Client: My starting design is a nanobody against a Cdc6 C-terminal domain-containing protein from Panagrolaimus.

Nanobody: QVQLQESGGGLVQPGGSLRLSCAASGSISSIYANGWYRQAPGKQRELVAAIFSSGIIAYADSVKGRFTISRDNAKNTVYLQMNSLKPEDTAVYYCTARLDPSGPTYWGQGTQVTVSS

Target, possibly one domain of the full protein: MPILFTKSLSSHQECLLRSIVQEIRATSLEELDFFLVYDCYHRNSLLMTLEPMEMSSVAGLLSSLQRIGYIDVKCHGLVSRRISLKTSVDEIDYLLRQMKLSNEC

A model of the two together, with the target as the first chain:
């Protein structure tokens, strides 16, 4: 596996990434629909006392996570986004456990 | 450091009302978000209500229309008015505060609410 540089994520980026991991584990799907991810992100934001961002802003967070190298985002038309992890769920989980929101739980 | 102290819990009959208060003290310049959470025995902790500095308020579906969150900024105190209480509302209620979205969440020690005949 190529070395993945660990970057400091904002609380919203971390929440979004946790939501993607959570949904992959819950559904066993390799690729998630954007609306499913947004629903999960919205709930998790509230659980962590973070004000949920609007869908358009979350789409921008997905682009940032893709640039960092955590996820792939595939677009099918203007509104259809499919999200998958770039690396293993266990590797992402390990990284998330070192982050700020994990320490609050 | 921020300290949170809940008050107002107790025993109440179904259909009754309680008002919870949560006073924040310590080094506080501003508050980004306040929340109320609850945990019943053997269950996971769940959000009841949240109020953000933006003015946005969120409620769990199970309490919408019965509970009201509010905040007195001058006193750094958040409230939860609980009306039409049901036995399933029985839980330990925790208040929370987050001073900014990049910082930690502070938790109170909790207050017991028991709804029973």
């Amino acid at each position: 596996m190529p070395i993945l540089f660990t970057k400091s994520l904002s609380s919203h980026q971390e929440c979004l990434l946790r939501s993607i991991v959570q949904e992959i584990r819950a559904t066993s799907l390799e690729e998630l629909d954007f609306f499913l991810v947004y629903d999960c992100y919205h709930r998790n934001s509230l659980l962590m006392t973070l004000e949920p961002m609007e869908m358009s802003s979350v789409a921008g967070l997905l682009s940032s996570l893709q640039r960092i190298g955590y996820i792939d985002v595939k677009c099918h038309g203007l509104v259809s986004r499919r999200i998958s992890l770039k690396t293993s769920v266990d590797e992402i989980d390990y990284l998330l456990r070192q982050m700020k929101l994990s320490n609050e739980c | 450091q921020v300290q949170l102290q809940e008050s107002g819990g107790g025993l109440v009959q179904p259909g009754g009302s309680l008002r919870l208060s949560c006073a924040a003290s310590g080094s506080i310049s501003s508050i980004y978000a306040n929340g109320w959470y609850r945990q019943a025995p053997g269950k996971q902790r769940e959000l009841v209500a949240a109020i953000f500095s933006s003015g946005i308020i969120a409620y769990a579906d199970s309490v919408k229309g019965r509970f009201t969150i509010s905040r007195d900024n001058a006193k750094n105190t958040v409230y939860l008015q609980m009306n039409s209480l049901k036995p399933e509302d029985t839980a330990v209620y925790y208040c929370t505060a987050r001073l900014d979205p990049s910082g930690p969440t502070y938790w109170g020690q909790g207050t017991q609410v028991t709804v029973s005949s």

How does the nanobody sit?

Consultant: All structures and binding outcomes here are computed predictions, not measurements. Numbering runs sequentially along each chain, without an antibody scheme.

The nanobody covers target residues L46 to E51, where a helix runs into a loop. In CDR2, F52 lies against target L46, T49, L50 and E51, while S54 and I56 meet target E51. Framework Y37, CDR1's Y32 and CDR3's R98 hydrogen-bond to the backbone of that stretch. Further along CDR3, P101 and S102 reach target S11 and K100.

Client: The first round is A58→Y, at a CDR2 alanine touching target L46. What happens?

Consultant: Predicted affinity is about the same, so the starting design stays. The tyrosine also rests on target L46, while binder Y37 loses its packing against target L47. The ring seems to fit without adding anything overall.

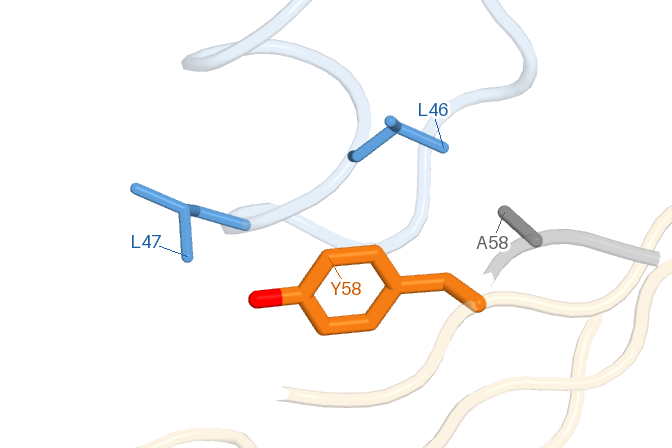
Binder mutation A58→Y near target L46 and L47, with the old side chain gray, the new one orange and target residues blue. Here and below, any dashes link polar atoms that lie close in one sampled model; a bond that most other predictions lack is treated as absent in the text.

Client: What about S54→R? The serine hydrogen-bonds to target E51.

Consultant: Predicted affinity is lower, and the mutation is dropped. No reliable pose emerges. Arginine could pair with glutamate in principle, but it may be too long for the space the serine occupies.

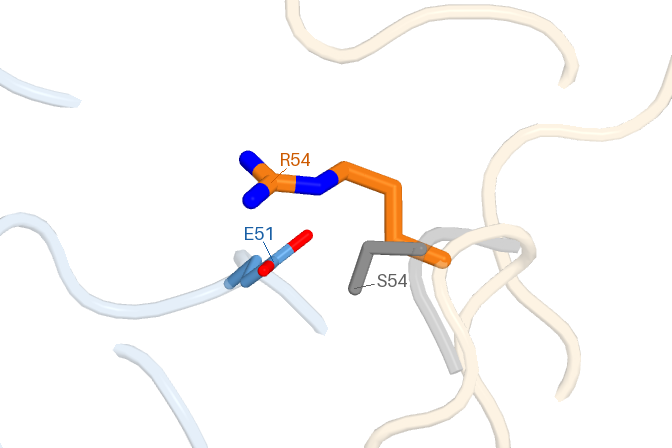
Binder mutation S54→R beside target E51.

Client: And S54→T + S102→K? Binder S54 bonds to target E51, and the backbone of S102 to target K100.

Consultant: This is a far poorer predicted binder, with no dependable placement. Lysine might be repelled by target K100, or threonine's methyl group might crowd the bond to target E51. The pair doesn't separate those possibilities.

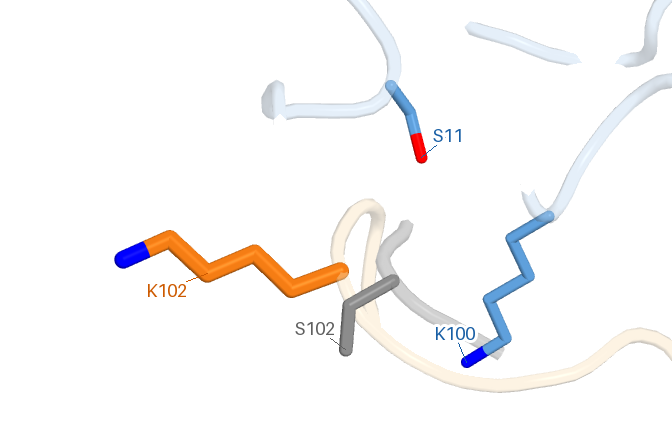
Binder mutation S102→K with target S11 and K100.

Client: Next is P101→N + S102→G. Both old residues use their backbones to hydrogen-bond, to target S11 and K100 respectively.

Consultant: The pair is predicted to diminish binding sharply, and the complex can't be modelled with confidence. Removing proline and adding glycine both loosen a loop, so CDR3 may no longer hold its shape.

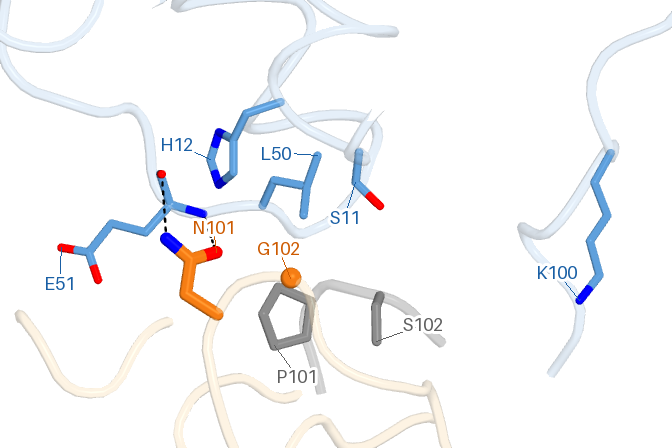
Binder mutations P101→N + S102→G among target S11, H12, L50, E51 and K100.

Client: How about I56→S + T105→D? Binder I56 leans on target E51, and T105, in CDR3, only grazes target M48 and T49.

Consultant: Predicted binding is essentially unchanged, and neither is kept. The serine hydrogen-bonds to target E51 and the aspartate to target T49. These bonds may only repay the cost of taking polar groups out of water, or the mutations may offset each other.

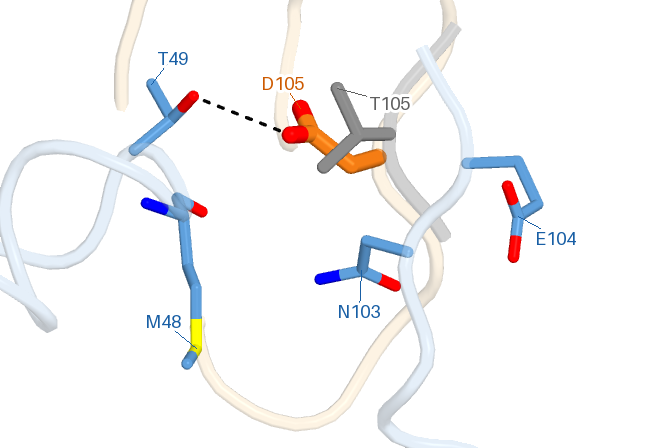
Binder mutation T105→D near target M48, T49, N103 and E104.

Client: Then S102→Y + T105→N, changing the serine bonded to target K100 and the threonine at the edge of target M48 and T49?

Consultant: That makes a poorer predicted binder. The asparagine bonds to target T49, and the tyrosine lies against target S10, but the bond to target K100 is gone. Binder Y37 also loses its bond to the backbone of target L46. A bulky ring may suit position 102 badly, though its effect isn't isolated.

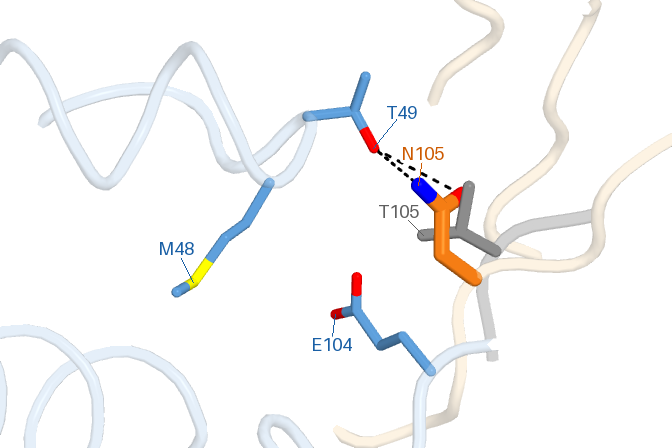
Binder mutation T105→N with target M48, T49 and E104.

Client: What does F52→L + T105→V do? The phenylalanine spans target L46, T49, L50 and E51, while the threonine hardly reaches target M48 and T49.

Consultant: Predicted affinity is far lower, with no trustworthy pose. Leucine probably can't cover the surface that the flat ring does, although the valine may share the blame.

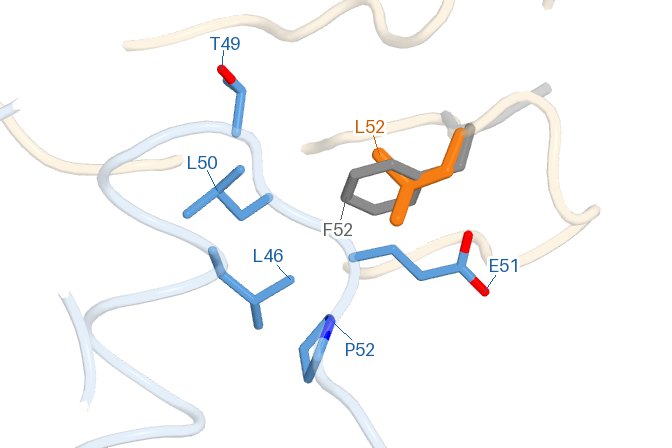
Binder mutation F52→L, laid onto the earlier design's pose, with target L46, T49, L50, E51 and P52.

Client: And Y32→T + R98→G? Binder Y32 bonds to the backbone of target E51. Binder R98 bonds to the backbone of target M48 and T49 and rests on target L50.

Consultant: Together they are predicted to diminish binding greatly, leaving the pose uncertain. Both replacements are probably too short to reach the target's backbone. The starting design is still the best design so far.

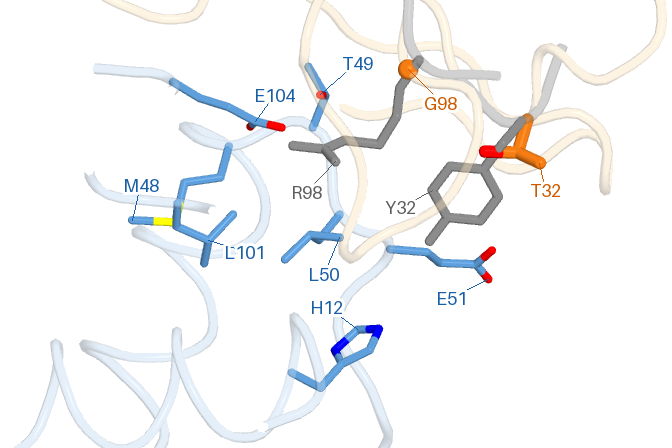
Binder mutations Y32→T + R98→G, overlaid on the earlier design's pose, near target M48, T49, L50 and E51.

Client: What about S102→D alone, at the serine whose backbone bonds to target K100?

Consultant: Predicted affinity is higher, and this becomes the best design so far. The aspartate sits against target S10 and K100 and hydrogen-bonds to both the side chain and backbone of target S11. A carboxylate accepts such bonds well and complements the nearby lysine. That apparently outweighs the lost packing of binder Y37 on target L47, and of binder L47 on target L46.

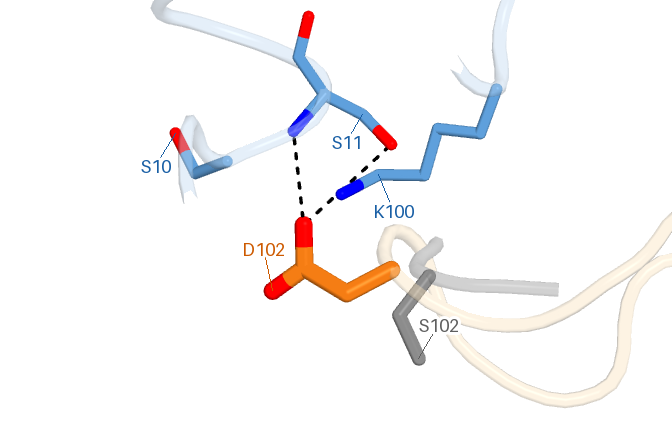
Binder mutation S102→D with target S10, S11 and K100.

Client: With D102 carried forward, the next round is Y32→H + I56→R. The tyrosine now touches target L50 as well as bonding to the backbone of target E51, and the isoleucine rests on that glutamate.

Consultant: This is a far better predicted binder, and both mutations are kept. Histidine retains the backbone bond and nestles against target L50 and E51, while arginine forms a salt bridge with target E51. Binder A33 and Y37 pick up contacts with target T49, and Y37 regains target L47, though F52 loses target T49 and R98 loses target L50. Charge pairing and a smaller ring may both help, but neither can take sole credit.

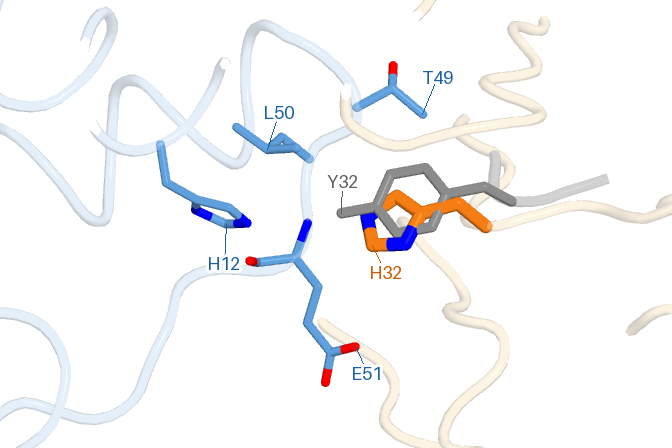
Binder mutation Y32→H near target H12, T49, L50 and E51.

Client: Then F52→D + T105→K? Here the ring covers target L46, L50, E51 and P52, and the threonine bonds to target E104 and the backbone of target M48.

Consultant: Predicted affinity is much lower, and no convincing arrangement appears. Aspartate removes a broad hydrophobic surface and puts negative charge near target E51. That is a likely cause, though the lysine could contribute.

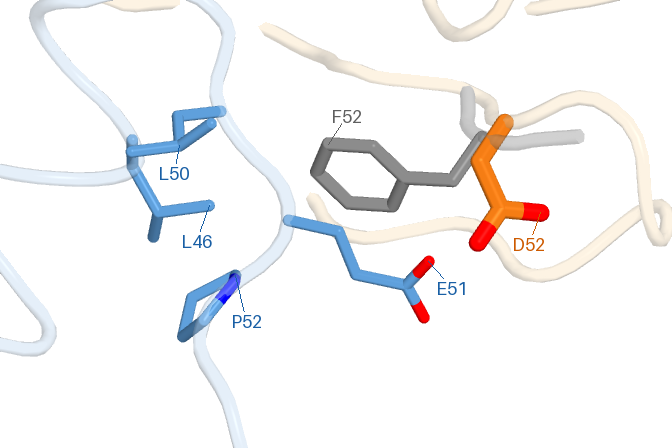
Binder mutation F52→D, placed on the earlier design's pose, with target L46, L50, E51 and P52.

Client: How does S54→D + A58→Y fare? The serine bonds to target E51, and the alanine touches target L46.

Consultant: It is a far poorer predicted binder. The tyrosine still meets target L46, but the aspartate lies close to the like-charged target E51 and the nanobody shifts. Binder H32 loses target L50, and Y37 loses target L46 and L47. Since A58→Y alone is neutral in the starting design, repulsion is the likelier explanation.

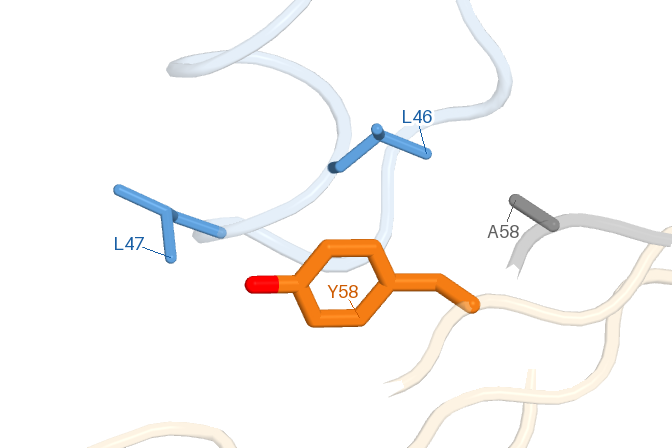
Binder mutation A58→Y beside target L46 and L47.

Client: And D102→F? In the best design so far, the aspartate touches target S10, bonds to target S11 and forms a salt bridge with target K100.

Consultant: That single mutation is predicted to diminish binding severely. Phenylalanine touches target S10 and bonds through its backbone to target K100, but the salt bridge and the bonds to target S11 vanish. This site seems to reward polar, acidic chemistry over bulk.

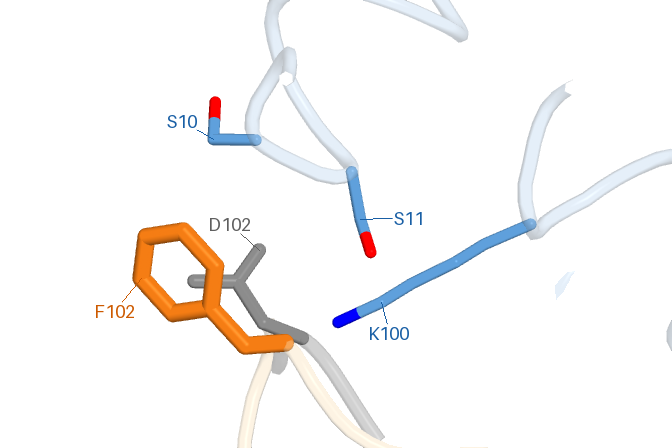
Binder mutation D102→F with target S10, S11 and K100.

Client: What about A33→G + T105→N? The CDR1 alanine sits against target T49, and the threonine bonds to target E104 and the backbone of target M48.

Consultant: The pair is predicted to boost binding, and both are carried forward. Glycine only brushes target T49, while asparagine bonds to it, keeps the bond to target M48 and reaches target E104 through its own backbone. Binder F52 regains target T49, and R56 loses its salt bridge with target E51. Removing the methyl group may let the neighbours settle around target T49. T105→N also appears in an earlier, poorer pair, so its own contribution is unclear.

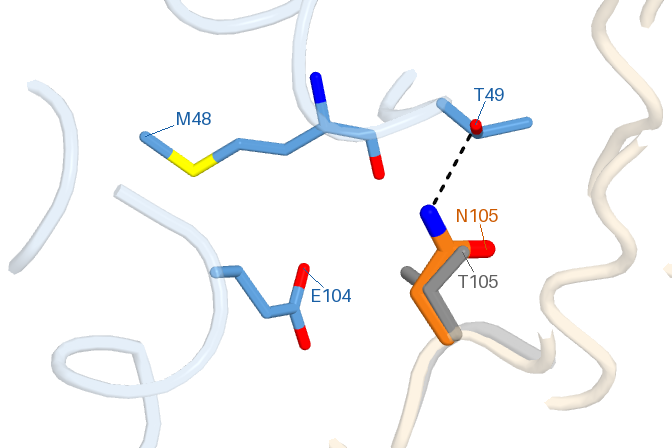
Binder mutation T105→N near target M48, T49 and E104.

Client: Next comes R98→Y + D102→P. The arginine now bonds to the backbone of target M48, lies on target T49 and pairs with target E104. The aspartate engages target S10, S11 and K100.

Consultant: Predicted affinity is far lower, with no credible pose. Each mutation removes a charged side chain that makes a salt bridge and hydrogen bonding, so CDR3 probably loses its anchoring.

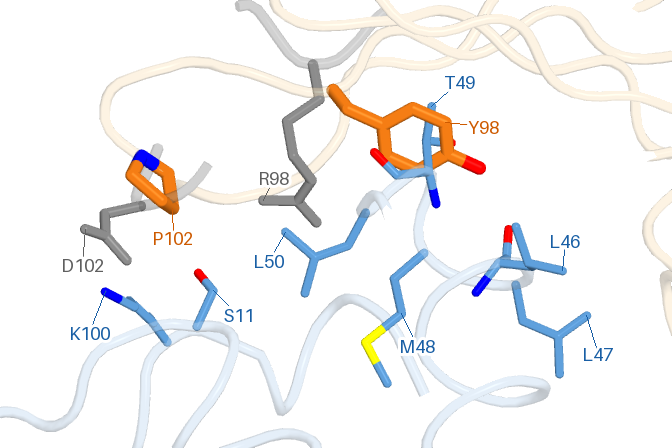
Binder mutations R98→Y + D102→P, laid onto the earlier design's pose, near target S11, M48, T49 and K100.

Client: And P101→G alone, where the proline's backbone bonds to target S11?

Consultant: Predicted affinity holds about level, so proline stays. Glycine makes the same bond, and binder D102 adds a backbone bond to target K100. The proline ring seems dispensable here, probably because the contact needs only backbone.

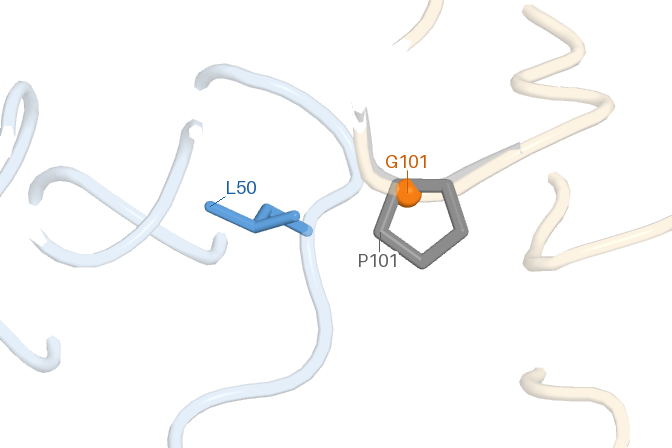
Binder mutation P101→G with target L50.

Client: What of G33→L + R98→P? The glycine scarcely meets target T49, while the arginine holds target M48, T49 and E104.

Consultant: The result is a much poorer predicted binder that can't be placed reliably. Proline offers none of arginine's side-chain bonding and may distort CDR3, while leucine may crowd target T49. Either could be responsible.

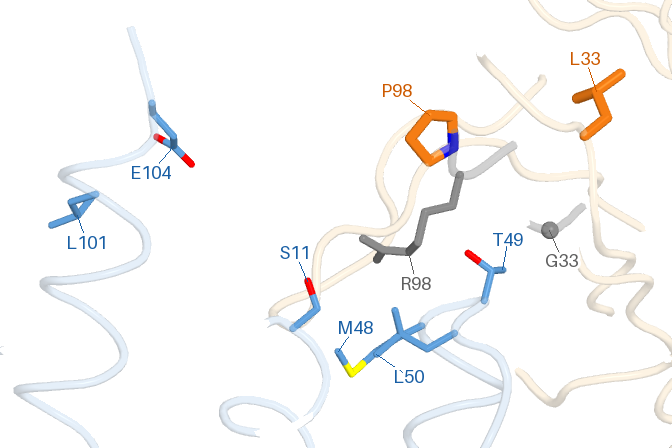
Binder mutations G33→L + R98→P near target M48, T49, L50 and E104.

Client: How about T96→Q + P101→F? Binder T96, in CDR3, hydrogen-bonds to target T49, and the proline's backbone to target S11.

Consultant: Predicted affinity is lower, and neither is kept. Glutamine presses against target M48 and T49 and bonds to the latter, while phenylalanine keeps the backbone bond and touches target H12. Binder N105 gains contact with target E104 but loses its bonds to target M48 and T49, and H32 loses target L50. The longer glutamine may displace the asparagine, though the pair leaves that unproven.

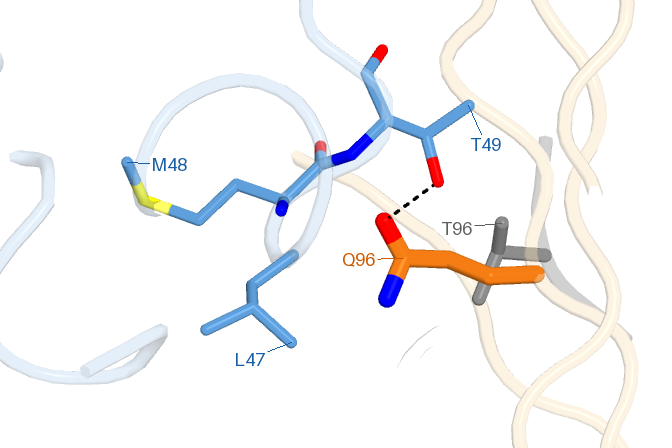
Binder mutation T96→Q beside target L47, M48 and T49.

Client: Which design comes out best overall?

Consultant: The one carrying Y32→H + A33→G + I56→R + S102→D + T105→N. Its predicted affinity is far higher than the starting design's, and its interface is modelled with confidence.

Its sequence: QVQLQESGGGLVQPGGSLRLSCAASGSISSIHGNGWYRQAPGKQRELVAAIFSSGRIAYADSVKGRFTISRDNAKNTVYLQMNSLKPEDTAVYYCTARLDPDGPNYWGQGTQVTVSS

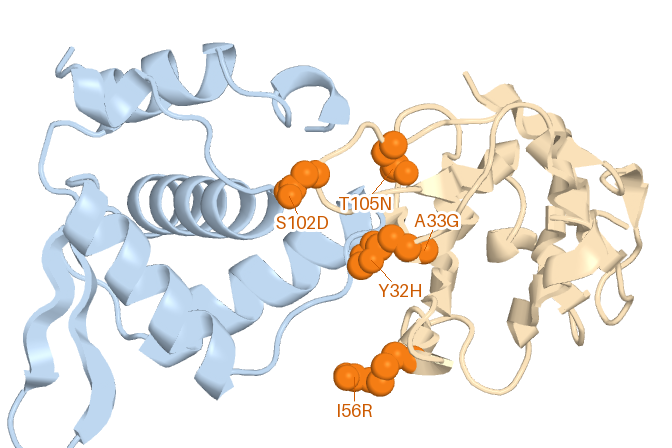
The whole final complex, with the target pale blue, the binder pale orange and side chains that differ from the start as orange spheres.

Client: So what does this target want from a binder?

Consultant: The predictions favor a broad hydrophobic ring, binder F52, over the target's L46 to P52 stretch, surrounded by side chains that bond to the target's backbone: H32, Y37, R98 and N105. Near target T49, they favor compact residues, as with binder G33 and T96.

They also favor matching charges. The clearest case is binder D102, which bonds to target S11 and pairs with target K100. Binder R98 pairs with target E104, and R56 ends up resting on target E51 while pairing with target E54. At binder position 54, the small serine does best. Support for H32, G33, F52, R56, T96, R98 and N105 comes from paired mutations, so their individual weights are uncertain.

For predicted binding, avoid either charge at binder position 54, aromatic residues at 102, and giving up F52 or R98. Tyrosine at 58 and glycine at 101 appear tolerated on their own, but bring no predicted gain.